The target is an aspartate aminotransferase family protein.

Target sequence: MATAVAVANMTAMRDEGVMQHVLDTEGYFTDQLRAMGEAHACVREVRGTGFFYAVDLCADSGSDRDLSTTQEAGLRGGTLGGMVREERMTVRPDDRGYTGLTISPPLVADRTVIDDLVARVDRVADRIDAWLAGND

Starting binder: SNFLIFLPQTDEELKEFVKQHLEFILWLAKQGKKEKAREMFDIALRFFGDDIENDPESFKIAKEIEKALS

This is the structural model for those sequences.
């Protein structure tokens, strides 16, 4: 299986201004992820800090309607994980008491890598929207 | 359950990903931003604790973070 996304080499990260690049790029990532979330009914909120951002899911963001118990069970039961893996992203489950995605980009990602990551998440959100419409 | 989504597809890429986060956390702590560094470190340990323990380079950085935050 070919690697779908390049990960920047971090061997010279200390003492080079790489850290300042990370700070400058954080705003771009946040803006892109938030714009993606605003385009999807299944996204209640994008929140986070320090390159760990949560995409909180709901049944309908316009009316602020919660996922049903059945919808949550389906998403948590493998459907959401499958959607993410089909986009060739690595998933690690975490039981934080909400149904959603926690997203963390490579810290030295350029805008092309960030755009690719956000595009993949956008496609997952598309599939979530479609799945929810069929599983109300 | 929640899902952590990131781009690494191989063990080597994942190891580099984890080290990147730890180096940034350490840098934040050294800049005096200890509250943010602690928050990010707690998240990193939650998601990557086993990866950190199984990689000598990551483990060393994690110990440096603990020292900087103490």

All structures and outcomes described here are model predictions; none comes from an experiment.

In the first trial, what does Leu7→Pro + His21→Gln do to the starting binder?

Prediction: The pair is expected to hurt. In the parent sequence, strand residue Leu7 rests against target Pro106 and Leu117, while helical His21 touches target Phe52 and Leu107 and hydrogen-bonds to Ser104. The variant cannot be placed reliably. Proline may distort the strand, but either replacement could be responsible.

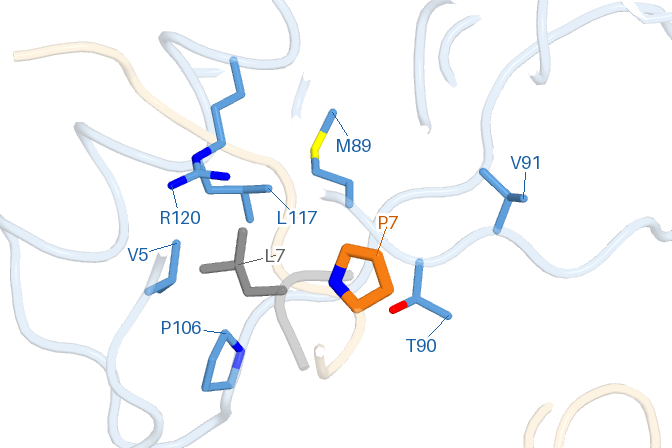
Leu7→Pro overlaid on the parent pose near target Pro106 and Leu117, with the old side chain gray, the new one orange and target residues blue. The close-ups each come from a single predicted structure, whose polar contacts are dashed; the text follows the consensus of the predictions, so the two can differ.

What about Leu7→Ile + Glu39→Leu?

Prediction: This is also expected to hurt, and the binding arrangement becomes uncertain. Isoleucine branches closer to the backbone than leucine and may fit less well against target Leu117. Binder Glu39 only grazes target Thr49, though its replacement cannot be ruled out as the cause.

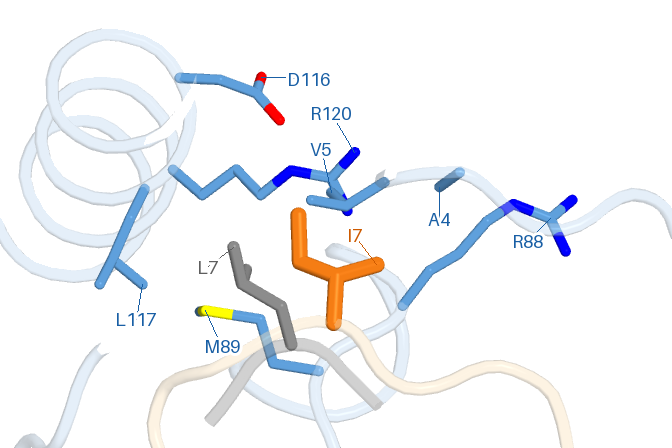
Leu7→Ile overlaid on the parent pose near target Met89, Leu117 and Arg120.

How does the binder's strand respond to Phe6→His?

Prediction: The replacement is expected to hurt. Phe6 pairs its backbone with target Thr90 and lies against Thr90 and Arg92. With histidine, no dependable pose emerges; the smaller, more polar ring probably covers that surface less well.

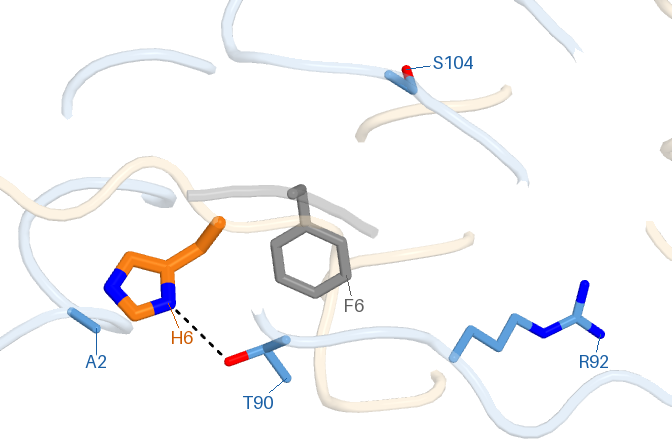
Phe6→His beside target Thr90 and Arg92.

What follows from Gln20→Asp in the binder's first helix?

Prediction: It is expected to hurt. Glutamine contacts target Met10 and Met13 and hydrogen-bonds to the backbone of target Leu107. Aspartate is shorter, charged and lacks a side-chain donor, which may explain why the variant's placement is unclear.

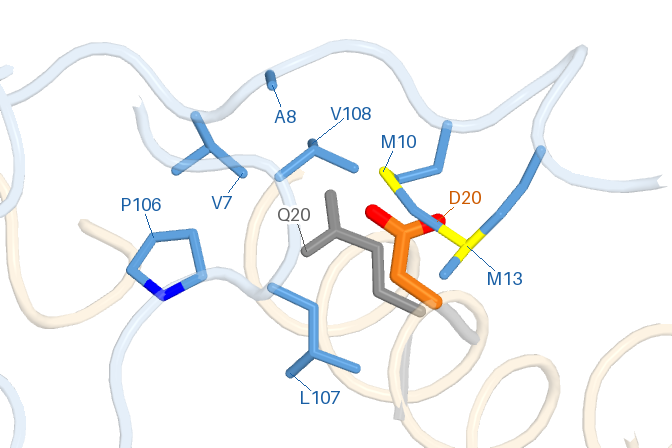
Gln20→Asp overlaid on the parent pose near target Met10, Met13 and Leu107.

And Asp51→Leu in the second helix?

Prediction: Leucine here is expected to hurt. Asp51 forms a salt bridge with target Arg92, which an uncharged side chain cannot make. That loss plausibly accounts for the lack of a convincing pose.

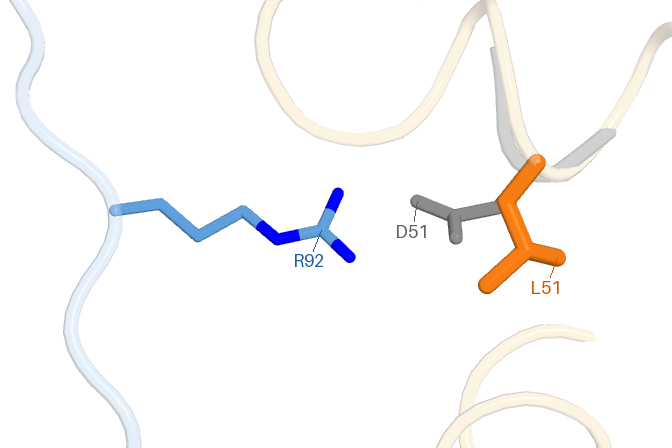
Asp51→Leu overlaid on the parent pose beside target Arg92.

How does Phe47→Leu fare?

Prediction: This trial is expected to hurt too. Binder Phe47 lies against target Asp94 and Thr102, with a backbone hydrogen bond to Arg92. The variant has no well-defined placement, perhaps because leucine cannot fill the space of the flat ring.

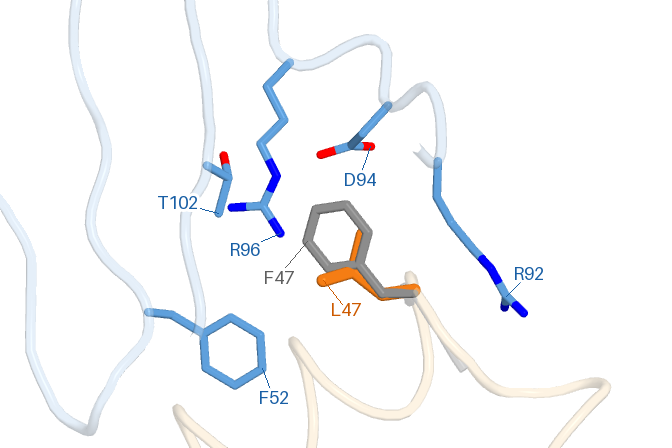
Phe47→Leu overlaid on the parent pose near target Arg92, Asp94 and Thr102.

What happens with Pro8→Glu, in the loop after the strand?

Prediction: It is expected to help, and Glu8 enters the parent sequence. Proline's backbone hydrogen bond to target Thr90 gives way to glutamate contacts with target Arg88 and Met89. Binder Ile5 gains target Val91, although binder Asn2, Leu7 and Gln9 lose contacts. A flexible, negative side chain may suit the neighboring arginine.

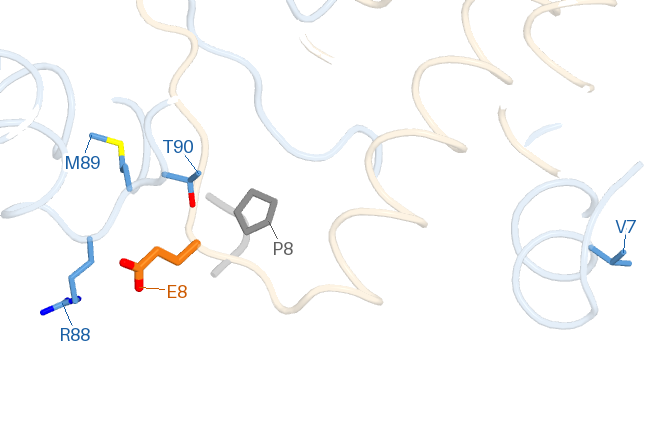
Pro8→Glu beside target Arg88, Met89 and Thr90.

What does Glu8→Tyr do at the same position?

Prediction: Tyrosine is expected to hurt. It restores the backbone bond to target Thr90 and reaches Pro106, but leaves Arg88 and Met89. Binder Ile5 and Phe6 also lose packing on target Val91 and Arg92, respectively. Glutamate's arrangement seems more valuable than the bond that proline and tyrosine share.

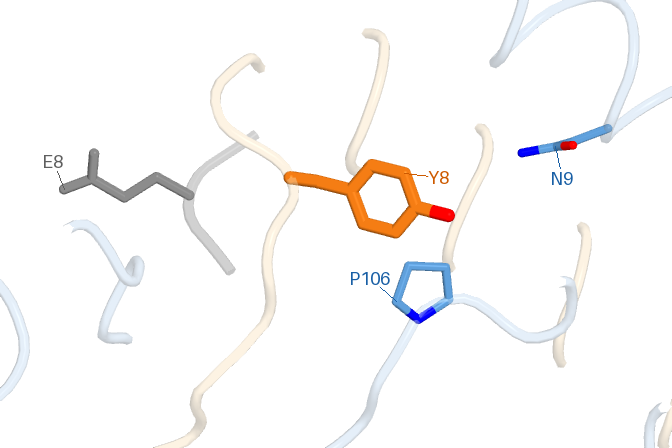
Glu8→Tyr near target Asn9 and Pro106, with the old binder overlaid on the new pose.

Back in the first helix, what is the effect of His21→Leu?

Prediction: The change is expected to hurt. Leucine still touches target Phe52 and Leu107 and adds Phe51, but cannot hydrogen-bond to Ser104. Binder Phe17 also loses contact with target Ser104 and Pro105. Extra hydrophobic contact apparently does not make up for these losses.

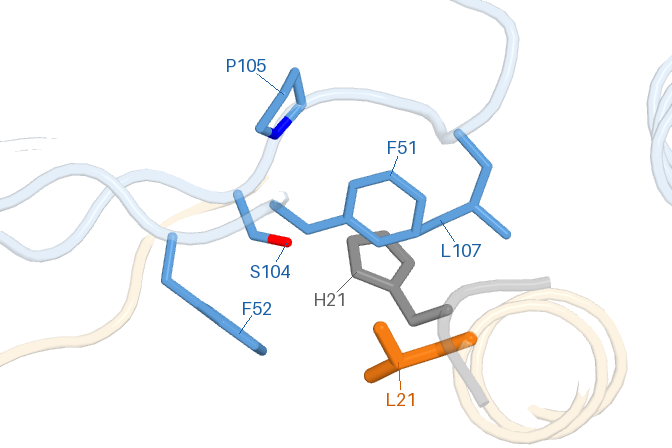
His21→Leu among target Phe51, Phe52, Ser104 and Leu107.

One helical turn away, what comes of Phe17→His?

Prediction: It is expected to make little difference, so the parent sequence keeps Phe17. Phenylalanine spans target Ser104, Pro105 and Pro106, whereas histidine concentrates on Ser104 and hydrogen-bonds to it. The binder shifts, and its Phe3 loses target Leu80 and Val91, so gains and losses may cancel.

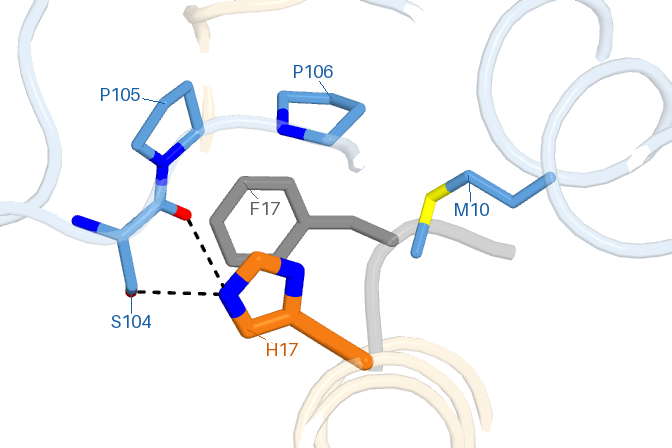
Phe17→His beside target Ser104, Pro105 and Pro106.

How does Ile5→Gln + Glu57→Tyr compare with the parent sequence?

Prediction: Together they are expected to hurt badly, leaving no trustworthy pose. Binder Ile5 nestles among target Val84, Met89, Val91, Leu101 and Ile103, while binder Glu57 has no consistent target contact. A polar amide in that hydrophobic pocket is the likelier cause, although the trial does not separate the replacements.

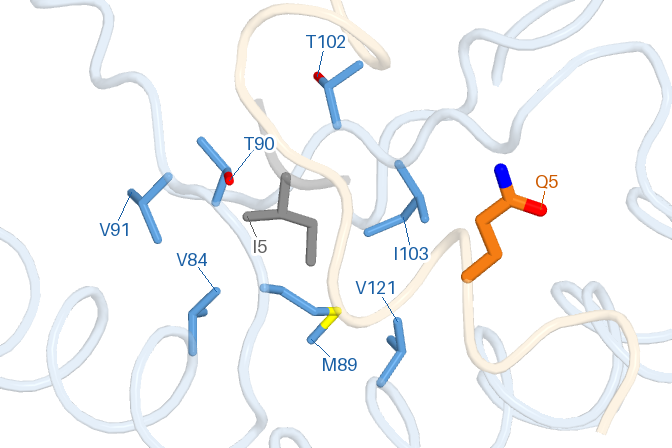
Ile5→Gln overlaid on the parent pose among target Val84, Met89, Val91 and Ile103.

What if the replacement is His21→Ile?

Prediction: It is expected to hurt severely. Like leucine, isoleucine cannot keep histidine's hydrogen bond to target Ser104, and this time the binder cannot be positioned with confidence. Branching near the backbone may also suit the helix, or the space beside target Phe52 and Leu107, less well.

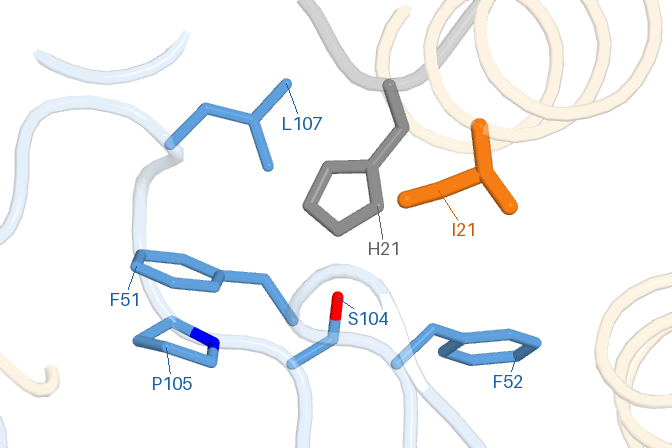
His21→Ile near target Phe52, Ser104 and Leu107.

Where does Gln9→Phe + Met40→Ile lead?

Prediction: The pair is expected to help, and both join the parent sequence. Binder Gln9 has no regular partner by now, whereas Phe9 reaches target Ala2. In the second helix, Ile40 keeps methionine's contact with target Gly50 and exchanges Thr49 for Phe52. Added hydrophobic packing may outweigh a lost salt bridge between binder Lys36 and target Glu26, but neither replacement can be credited alone.

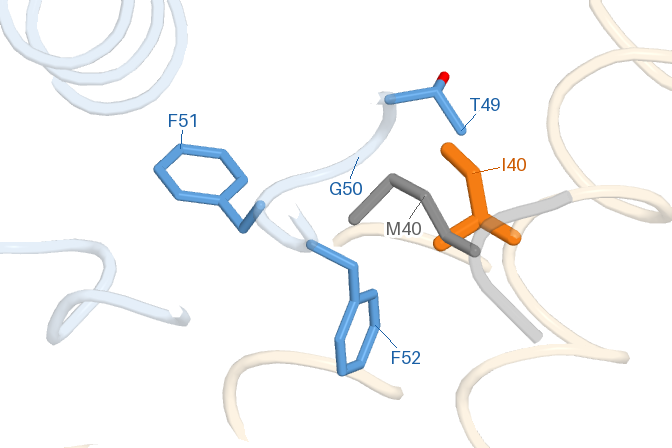
Met40→Ile beside target Thr49, Gly50 and Phe52.

Near the binder's N-terminus, what does Asn2→Trp do?

Prediction: Tryptophan is expected to help and is carried forward. Asparagine hydrogen-bonds to target Asp94 and Thr102. Tryptophan keeps the backbone pairing with Asp94, extends it to target Tyr98 and Gly100, and settles against target Leu67, Glu72, Leu75, Arg76, Leu80 and Thr99. Its large ring appears to fill a partly hydrophobic hollow that asparagine leaves empty.

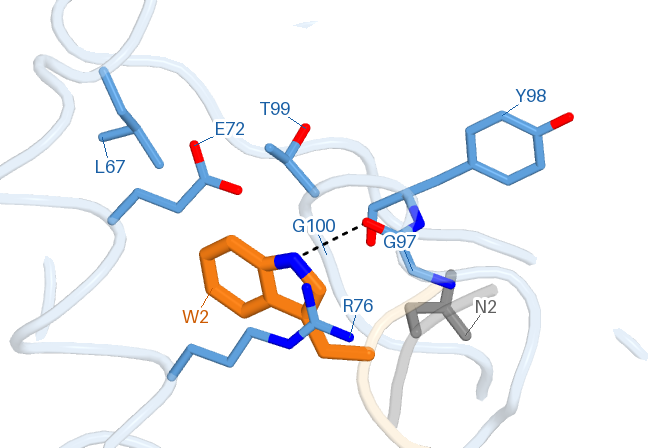
Asn2→Trp among target Leu67, Glu72, Arg76 and Thr99.

What about Phe3→Trp next door?

Prediction: This one is expected to hurt considerably. The new ring retains target Leu80 and Val91 and adds Arg76 and Pro93, but gives up Leu101. Binder Ser1 loses its hydrogen bonds to target Asp94 and its contact with Leu101. Extra bulk beside binder Trp2 may displace the end of the chain.

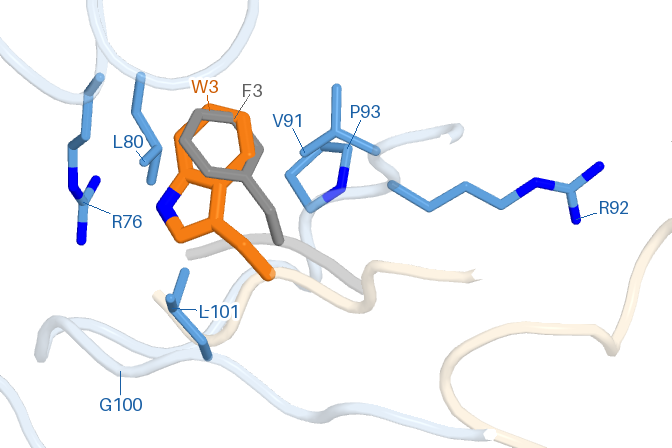
Phe3→Trp among target Arg76, Leu80, Val91 and Pro93.

How does the strand take Phe6→Leu?

Prediction: The replacement is expected to hurt greatly. Backbone pairing with target Thr90 survives, but this position no longer packs against Thr90 and Arg92, and binder Ile5 loses target Val91. Together with the histidine trial here, this suggests a need for a broad, nonpolar ring.

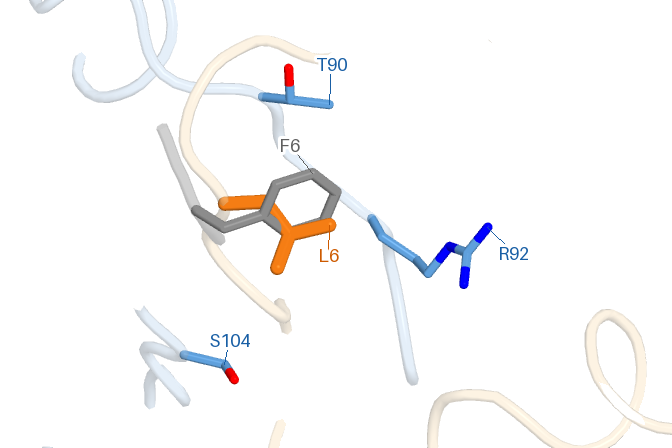
Phe6→Leu beside target Thr90, Arg92 and Ser104.

The best design combines Pro8→Glu + Gln9→Phe + Met40→Ile + Asn2→Trp. It is predicted to be far better than the starting binder, with a confidently modelled interface.

Final binder: SWFLIFLEFTDEELKEFVKQHLEFILWLAKQGKKEKAREIFDIALRFFGDDIENDPESFKIAKEIEKALS

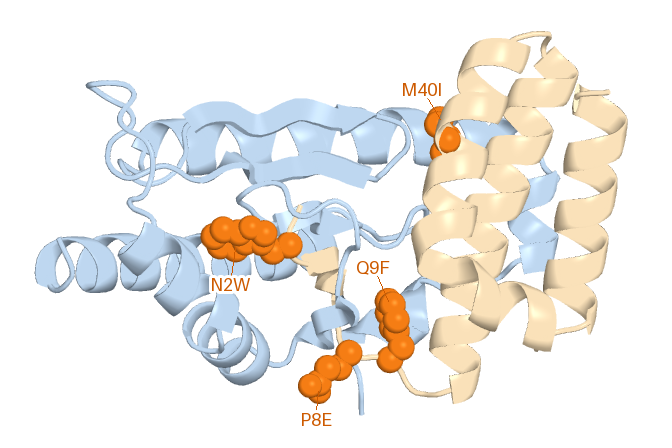
The whole final complex, with the target pale blue, the binder pale orange and side chains that differ from the start as orange spheres.

The predictions favor a binder strand that pairs its backbone with target Thr90 and Arg92 on one side and Thr102 and Ser104 on the other. In and around that strand, they favor a large aromatic at binder position 2, phenylalanine at 3 and 6, and glutamate at 8, which forms a salt bridge with target Arg88 in the final model. Hydrophobic Ile5 and Leu7 also look worth keeping, though the evidence comes from paired replacements. The role of binder Phe9 is uncertain, since its contact is absent from the final interface.

On the binder's helices, the predictions favor Gln20 and His21 as hydrogen-bond partners for target Leu107 and Ser104, nonpolar residues such as Ile40 and Phe47 around target Phe52, and Asp51 opposite target Arg92. They disfavor aliphatic replacements at binder positions 6, 21, 47 and 51, histidine at 6, aspartate at 20, and probably a polar side chain at 5. Added bulk is favored only where it seems to fit: tryptophan is expected to help at binder position 2 but to hurt considerably at position 3.